# Interface mutations in an antibody Fv designed against a PepSY domain-containing protein

The starting design was an antibody Fv, modelled with its heavy chain (HC) and light chain (LC) lying across the strands of a bacterial PepSY domain-containing protein. All structures and outcomes described here were computed, not measured.

Target sequence: MRLVWLVIAMWGMMGAASAQSATAALQNCLPPREMQEAVASKGVVAPAMAVMTARRQVPNADVVRANLCRSSDTLVYVIMALQKDGRIVQVMIDGSTGRVKSVH

Starting design: VH: QVQLVQSGAEVKKPGSSVKVSCKASGYTFTDFVINWVRQAPGQGLEYLGIISSRSGRTNYNEKFKGRVTITADKSTSTAYMELSSLRSEDTAVYYCAREGPIEVNEDSVLDVWGQGTMVTVSS VL: DVVMTQSPLSLPVTLGQPASISCRSSQSLLKSNGFTFLYWFQQRPGQSPRRLIYQISNRASGVPDRFSGSGSGTDFTLKISRVEAEDVGVYYCMQLDISNITFGQGTKLEIK

Folding the sequences together gives this model.
């Protein structure tokens, strides 16, 4: 059921007013085929680019998880890295632009 | 075939330490993370921590911080979990489980498990 | 910490009938500052856990299509459309946060 947020927001103005909030969605990350399709269609930057961006953001980090996930109407790379002191840092990267959205 | 083979059962006294091994085969050890999980008899699963086999960096469940030490030996493709200051409530089956590789096209969190190592803590 | 609560804890089912297991988190898994993942594991008697479902609804490799996962926010469900004898065991939900993994207490499925 859910949702490319930006696309739905554009067409959501043509739909029911309250339904837009229901899309909260979605910590569902793409299975391998859908991720490969999104990369192949150039809907997102290459995964290698996202990992490199995360490494620049968190120097000396060891990337241990990387997923492409749906957040509302957008695709976001969710990258987990171990720092030297054992702390885990999460870097979120906008799939379409390749820009860092957050570092936690 | 991808396998994680753990060391044999152990009987320990309170106050001592135990070190469980987890030998990986069938894949490139340094491309993956090893998680450690335990299960007390008749109870659920409890997470202990992780190690990156590539860097040796670790992160521990806060509950066990100070008592658990996780290490890896790249030359033998083996991860180790050591739990110190053992108590009777540490009696459990201890599992290692794999995560990775670091590829953005798959989620493989805890996709392969070792056979488990029973650790019994009794006086 | 996020607490994962399963119900029922014991689930006797007649062979061939559907089964449904609920998992509820003490906090929403839809966090504004990051993603939290939800998983289901099966542990057959005398065996190690086996991953069934990753990221709420995706079946792991080799898992029969009679298993399905659904849910959002705080409420998640594992369903078995028609229970078979080999489905006997304990089922666990698990959440993965940035630095935390927590499991539900388990649901023991038995054939009656």
């Amino acid at each position: 059921m859910r949702l490319v947020w930006l696309v739905i927001a554009m067409w959501g103005m043509m739909g029911a007013a309250s339904a837009q909030s229901a899309t909260a969605a979605l910590q569902n990350c793409l299975p391998p085929r859908e991720m490969q399709e999104a990369v192949a269609s150039k809907g997102v930057v290459a995964p290698a680019m996202a990992v490199m961006t995360a490494r620049r953001q968190v120097p000396n980090a060891d990337v241990v998880r990387a997923n492409l996930c749906r957040s509302s109407d957008t695709l976001v790379y969710v990258i987990m890295a171990l720092q030297k002191d054992g702390r885990i840092v999460q870097v979120m990267i906008d799939g379409s632009t390749g820009r860092v959205k957050s570092v936690h | 075939q991808v396998q994680l083979v753990q060391s044999g059962a152990e009987v320990k006294k309170p106050g001592s330490s135990v070190k469980v091994s987890c030998k990986a085969s069938g894949y490139t050890f340094t491309d993956f993370v090893i998680n450690w999980v335990r299960q007390a008899p008749g109870q659920g699963l409890e997470y202990l921590g992780i190690i990156s086999s590539r860097s040796g960096r670790t992160n521990y469940n806060e509950k066990f911080k100070g008592r658990v030490t996780i290490t890896a030996d790249k030359s033998t493709s083996t991860a180790y979990m050591e739990l110190s200051s053992l108590r009777s409530e540490d009696t459990a089956v201890y599992y290692c489980a794999r995560e990775g590789p670091i590829e953005v096209n798959e989620d493989s969190v805890l996709d392969v498990w070792g056979q488990g190592t029973m650790v019994t803590v009794s006086s | 910490d996020v607490v994962m609560t399963q119900s029922p804890l014991s689930l006797p089912v007649t062979l061939g009938q559907p089964a449904s297991i609920s998992c509820r988190s003490s906090q929403s898994l839809l966090k504004s500052n990051g993603f939290t993942f939800l998983y289901w594991f099966q542990q057959r008697p005398g065996q190690s856990p086996r991953r069934l479902i990753y990221q709420i609804s995706n079946r792991a490799s080799g898992v029969p299509d009679r298993f399905s996962g659904s849910g959002s926010g705080t409420d998640f469900t594992l369903k078995i459309s028609r229970v078979e004898a080999e489905d006997v065991g304990v089922y666990y939900c698990m959440q993965l946060d940035i630095s935390n993994i927590t499991f539900g207490q388990g649901t023991k499925l038995e054939i009656k």

Numbering is sequential along each chain, and residues without an HC or LC prefix belong to the target.

HC S52, HC R54 and HC S55 gathered around the acidic D62, while HC E99 formed a salt bridge with R65. In CDR-H3, HC V104 occupied a largely hydrophobic patch including M35, P47, A66 and Y77. LC F35 rested against C69, V78 and M92, and LC I98 against M80, I88 and Q90. Each mutant was compared with its parent, the best design up to that point.

## Mutant 1

On combining HC N105M, LC Q55M, LC L96Y and LC I98M, predicted binding fell sharply. No reliable complex emerged, leaving the cause uncertain. Methionine could not reproduce the hydrogen bond from LC Q55 to the C29 backbone, and tyrosine may have crowded R65, against which LC L96 had rested.

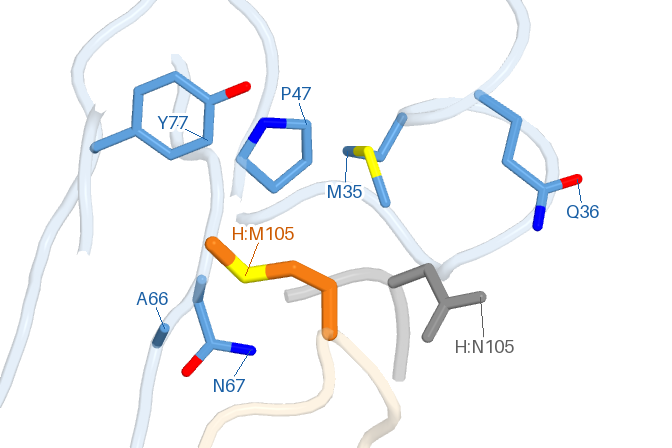
HC N105M near M35, P47 and Y77, with the old side chain gray, the new one orange and target residues blue. In every panel, a dashed line is a polar contact in that particular model; a bond that most other predictions lack is treated as absent in the text.

## Mutant 2

According to the prediction, HC V104L and HC V109A made the binder worse at holding the target. The mutant could not be placed with confidence. HC V109 had only grazed R65, so a poor fit of the longer leucine among M35, P47 and Y77 seemed the likelier explanation.

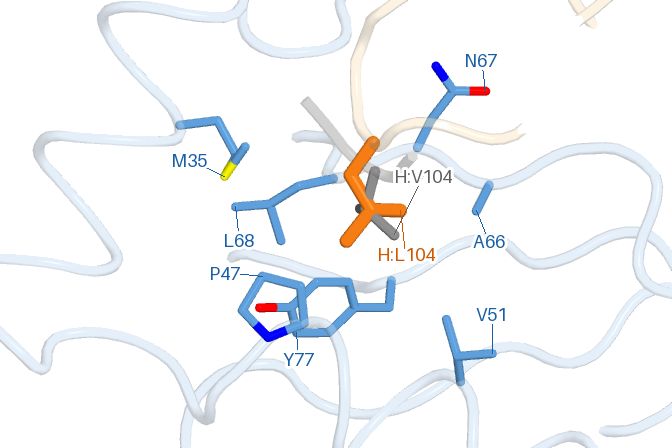
HC V104L beside M35, P47, A66 and Y77.

## Mutant 3

The binder bearing HC E99D and LC N58Y was predicted to bind better than the parent, and replaced it. The shorter aspartate kept the R65 salt bridge with less packing, while tyrosine lay against P31, which asparagine had scarcely reached. Aromatic rings pair well with proline, although either mutation could have supplied the gain.

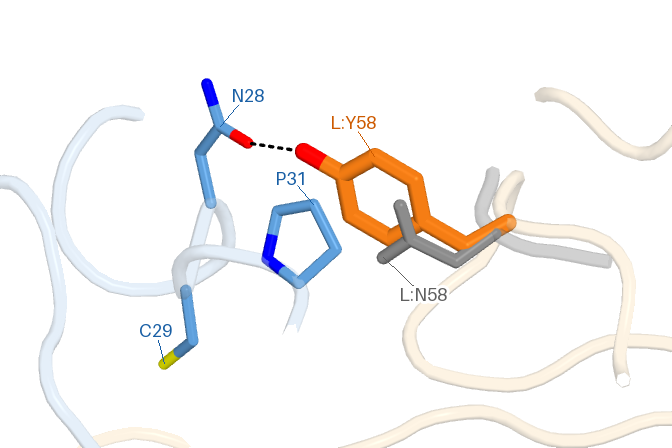
LC N58Y beside N28, C29 and P31.

## Mutant 4

Under HC R57S and LC L96D, the modelled interaction was strongly disfavoured, and no dependable arrangement was found. Serine was probably too short to replace the arginine's hydrogen bonds to the N60 and L82 backbones. Aspartate, though complementary to R65, removed the leucine surface that had supported it.

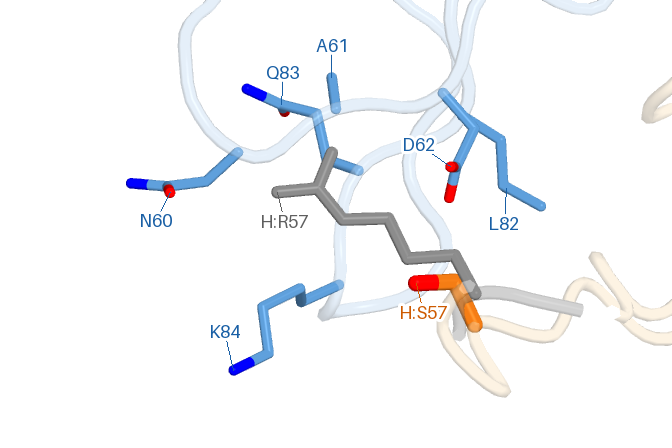
HC R57S near N60, D62 and L82.

## Mutant 5

With HC S52I and LC Y54M, the modelled binder appeared to bind far less tightly. Its position on the target was unresolved. Isoleucine lacked the hydroxyl that had bonded to D62, a plausible cost, whereas LC Y54 had only brushed P31 and P32.

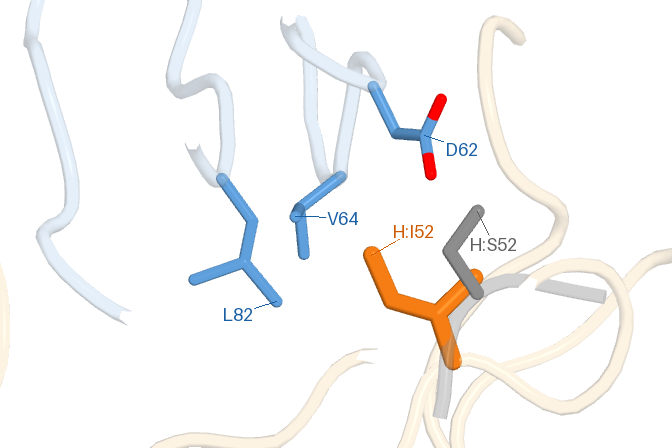
HC S52I near D62, V64 and L82.

## Mutant 6

On introducing HC R57N, HC G100Q, HC E103D and HC V109A, predicted binding rose markedly, and all four were carried forward. Whereas glutamate had merely skimmed V51, HC D103 settled against it, formed a salt bridge with R55 and hydrogen-bonded to the V63 backbone. The shorter acid may have anchored the loop well enough to offset the nearby negative charge of D62.

HC Q100 added packing against R65 that glycine could not offer, HC N57 retained the L82 backbone bond, and HC A109 stayed peripheral. Their separate contributions were not resolved.

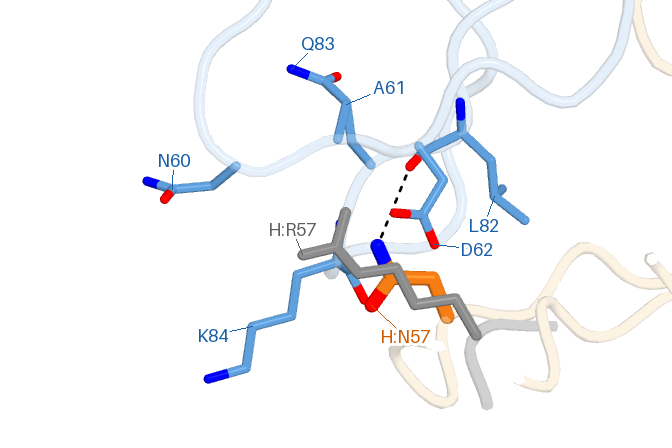
HC R57N alongside L82, Q83 and K84.

## Mutant 7

According to the prediction, HC S53P and HC N105V improved the binder's hold, giving a new parent. HC N105 had by now moved onto M35, P47, A66 and N67; valine kept these contacts and added Y77, plausibly a better match for so nonpolar a patch. HC P53 made no lasting contact, though it may have stiffened its loop.

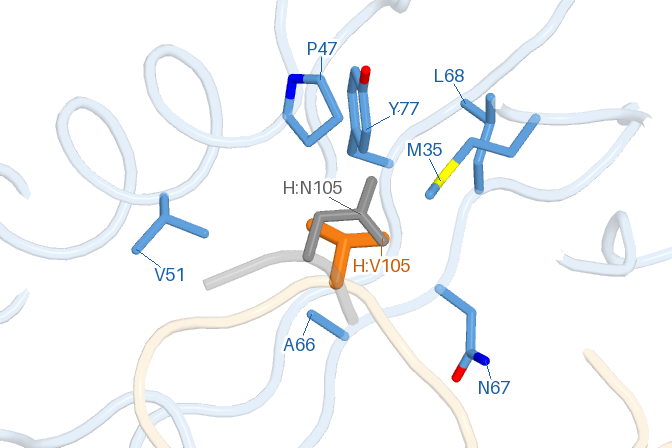
HC N105V among M35, P47, A66 and Y77.

## Mutant 8

The binder bearing HC N57S, HC D103Y, HC V104E and HC V105N was predicted to bind far worse than the parent. No trustworthy complex was obtained. Removing the acid paired with R55 and returning a polar amide to the hydrophobic patch were both plausible causes.

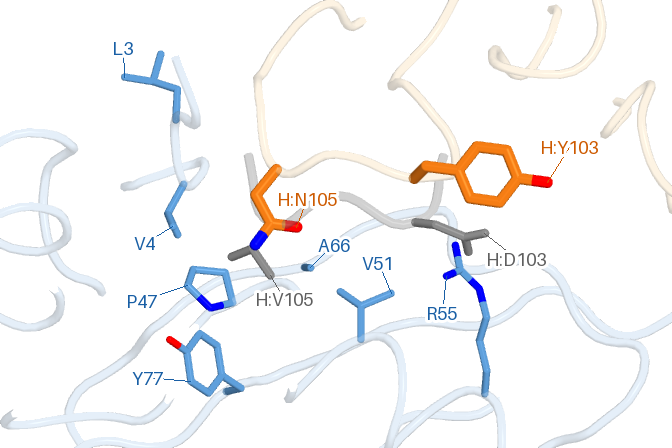
HC V105N and HC D103Y with P47, V51, R55 and Y77.

## Mutant 9

Under HC N57G, HC E106D, LC S32N and LC N33G, the computed interaction was essentially unaffected, and the parent was kept. HC G57 surrendered the bonds to N60 and L82, while the HC D106 backbone kept its bond to A66 and added one to N67, perhaps compensating. Both LC positions remained marginal to the interface.

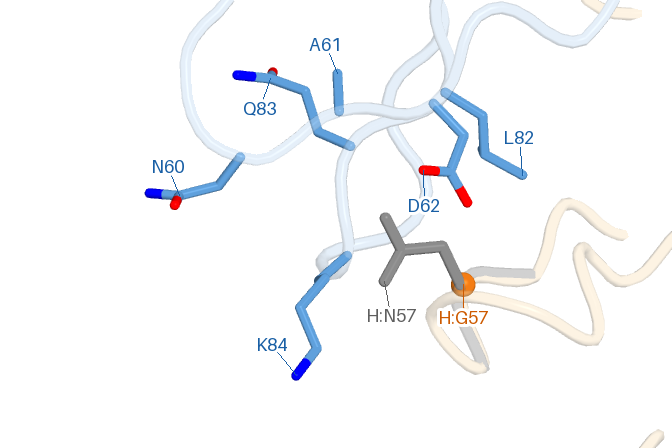
HC N57G near N60, L82 and K84.

## Mutant 10

With HC V104Y and LC L96T, the modelled binder appeared to bind about as tightly, so neither was retained. HC position 104, now at the fringe of the patch, made little contact with either side chain. LC T96 and LC Y39 hydrogen-bonded to R65 while the HC D99 salt bridge disappeared, suggesting an even exchange of polar partners.

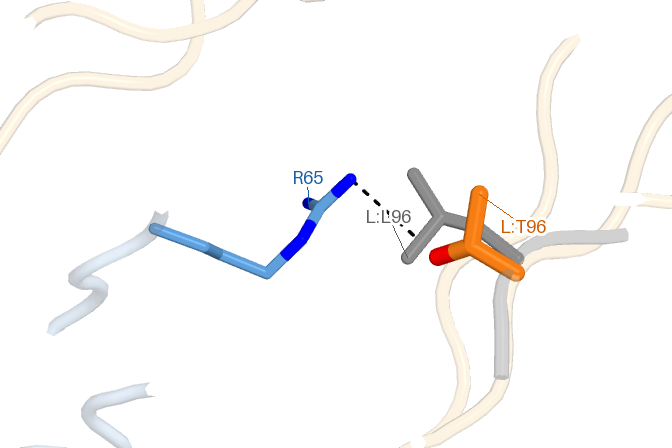
LC L96T beside R65.

## Mutant 11

On pairing HC N35V with LC L96I, predicted binding stayed about level, and the parent stood. Isoleucine lay against R65 as its isomer leucine had done, and the HC mutation removed only a glancing contact with that arginine.

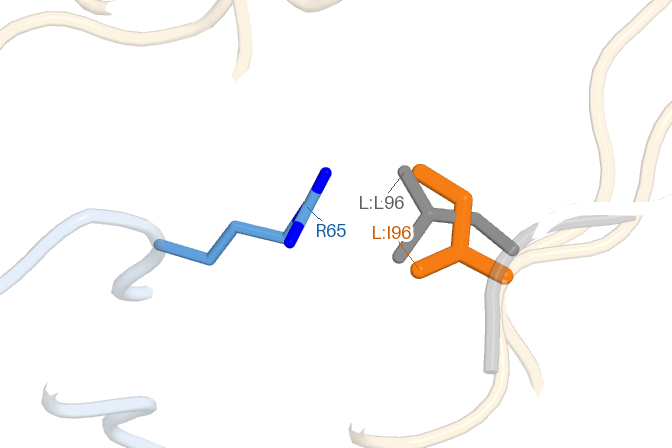
LC L96I beside R65.

## Mutant 12

According to the prediction, LC S32Y, LC Q55H, LC Y58P and LC S99G left the binder's hold much the same, and they were not kept. Proline lost the tyrosine's contacts with C29 and P31, possibly offset by histidine reaching N67. The other positions contributed little contact before or after.

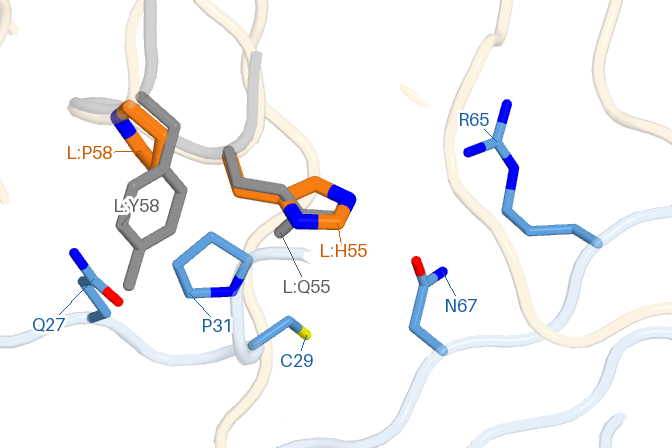
LC Q55H and LC Y58P with C29, P31 and N67.

## Mutant 13

The binder bearing HC T58S and HC D103V was predicted to bind far worse than the parent. HC position 58 kept its faint contacts, but valine lost the R55 salt bridge and the V63 hydrogen bonds. The backbone bond between HC E106 and A66 also vanished, suggesting that the aspartate had helped position the wider loop.

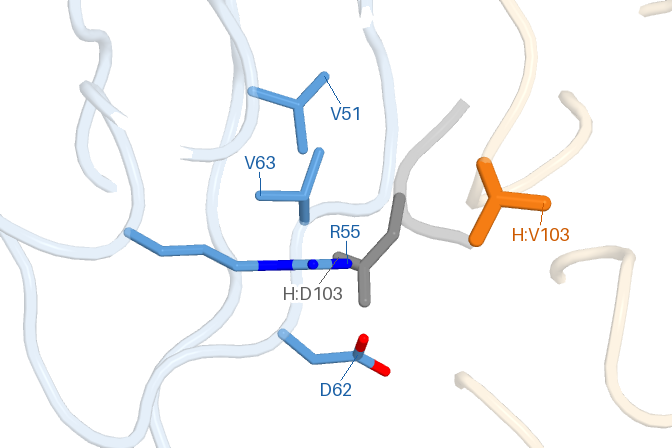
HC D103V with V51, R55, D62 and V63.

## Mutant 14

Under LC T36V and LC Y58F, the predicted interaction hardly changed, and the parent remained. Phenylalanine gave up the C29 hydrogen bond but still covered P31 and also met Q27, implying that the hydroxyl was dispensable. LC V36 only brushed N28.

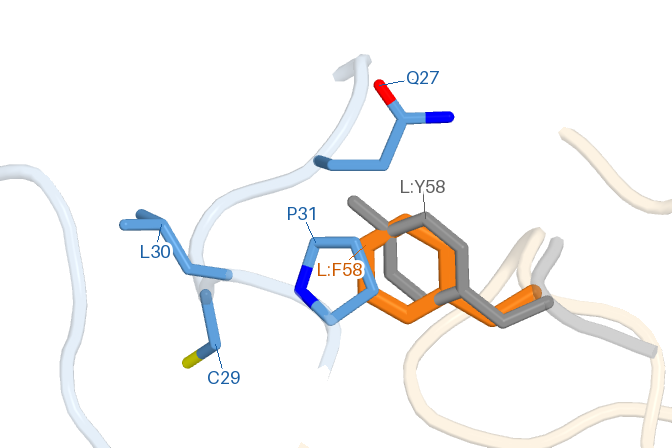
LC Y58F near Q27, C29 and P31.

## Mutant 15

With HC V33H, HC D99Y, HC D107Y and LC T36L, the modelled binder appeared to bind much less tightly. HC Y99 replaced the R65 salt bridge with a hydrogen bond, HC H33 still met V64, HC Y107 gained P32, and LC L36 grazed Q27. Since mutant 10 had lost that bridge without penalty, added bulk or the removal of two negative charges may have mattered more.

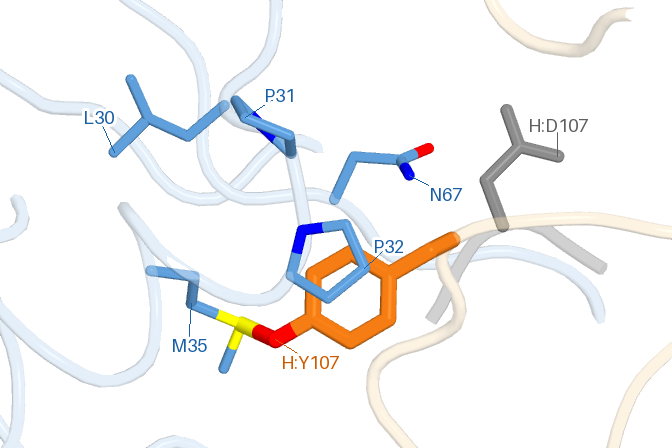
HC D107Y near P32, M35 and N67.

## Mutant 16

On combining HC S52I with HC Q100E, predicted binding went down. Isoleucine gained contact with V64 and L82, and glutamate bonded to the A66 backbone. However, the hydrogen bonds from HC S52 and HC S55 to D62 were lost, as was that from HC N57 to L82. The new contacts probably could not repay depriving a carboxylate of its donors.

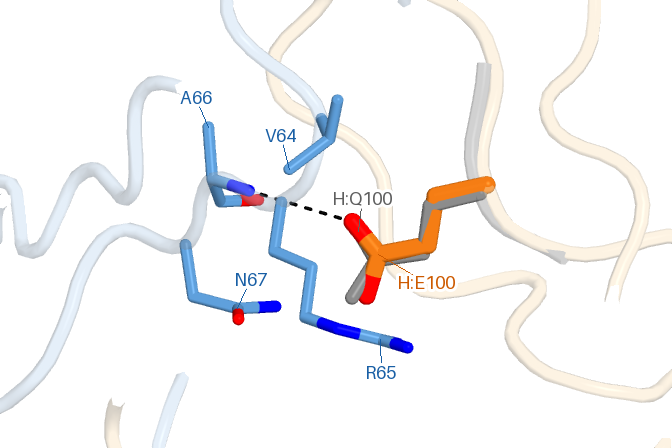
HC Q100E alongside V64, R65 and A66.

## Mutant 17

According to the prediction, HC S55N, HC V105M, LC I56P and LC S99W greatly weakened the binder's hold. The contacts explained this poorly: both HC positions kept their partners, proline stayed peripheral, and tryptophan gained packing against I88. Elsewhere, HC D103 lost contact with V51 and HC R54 approached the similarly charged R55, hinting at displacement by the larger side chains.

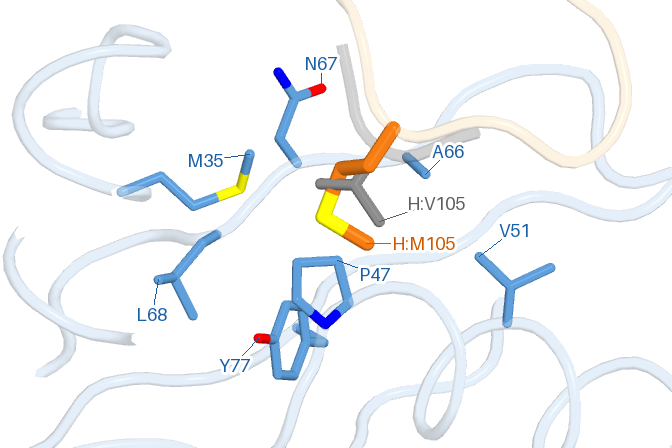
HC V105M among M35, P47, A66 and Y77.

## Mutant 18

The binder bearing HC S55G, HC T58I, HC D103S and LC Y58F was predicted to bind worse than the parent. Serine preserved the backbone pairing with V63 but lost V51 and the R55 salt bridge, which may explain a milder decline than in mutant 13. HC G55 bonded to D62 through its backbone, HC I58 remained marginal, and LC F58 kept P31 without the C29 bond.

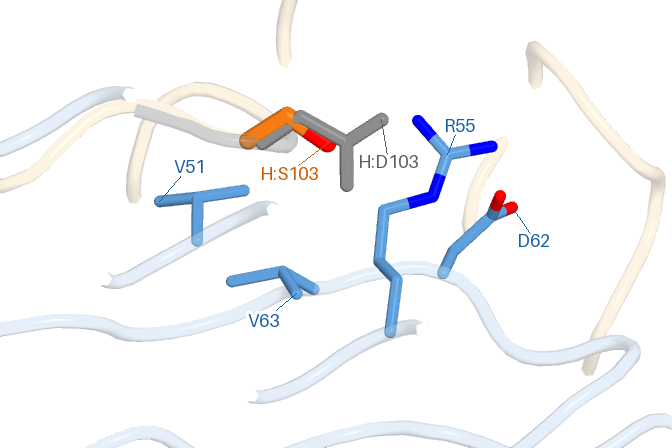
HC D103S with V51, R55, D62 and V63.

## The final design and the target's preferences

Mutant 7 was the best design overall, with a confidently modelled interface and far better predicted binding than the start. It carried HC S53P, HC R57N, HC E99D, HC G100Q, HC E103D, HC N105V, HC V109A and LC N58Y.

Final design: VH: QVQLVQSGAEVKKPGSSVKVSCKASGYTFTDFVINWVRQAPGQGLEYLGIISPRSGNTNYNEKFKGRVTITADKSTSTAYMELSSLRSEDTAVYYCARDQPIDVVEDSALDVWGQGTMVTVSS VL: DVVMTQSPLSLPVTLGQPASISCRSSQSLLKSNGFTFLYWFQQRPGQSPRRLIYQISYRASGVPDRFSGSGSGTDFTLKISRVEAEDVGVYYCMQLDISNITFGQGTKLEIK

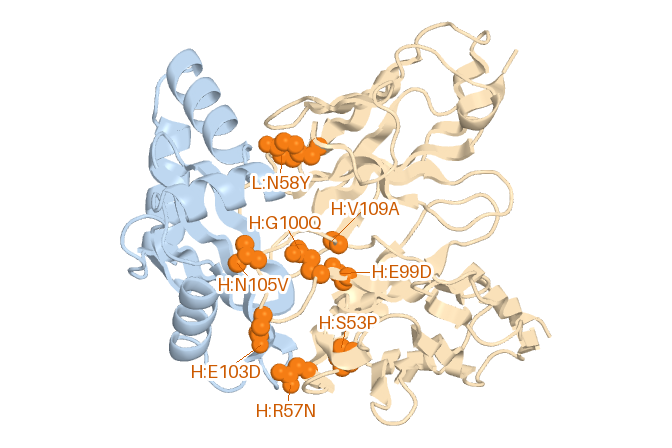
The final complex, with the target pale blue, the binder pale orange and side chains differing from the start as orange spheres.

Because mutations always came in groups, preferences at single positions remained inferences. The predictions most consistently favoured aspartate at HC 103, pairing with R55 and holding CDR-H3 against the V63 backbone. They also favoured a compact hydrophobic residue at HC 105, small hydrogen-bond donors at HC 52 and HC 55 facing D62, and an acid at HC 99 with glutamine at HC 100 around R65. LC F35, LC F37 and LC I98 supplied nonpolar contact, and an aromatic ring at LC 58 suited P31 without being indispensable.

LC 96 tolerated isoleucine or threonine, but tyrosine and aspartate appeared there only in much poorer mutants. The predictions likewise argued against replacing HC D103, placing a hydrophobic side chain at HC 52, or adding bulk at HC 99 and HC 105.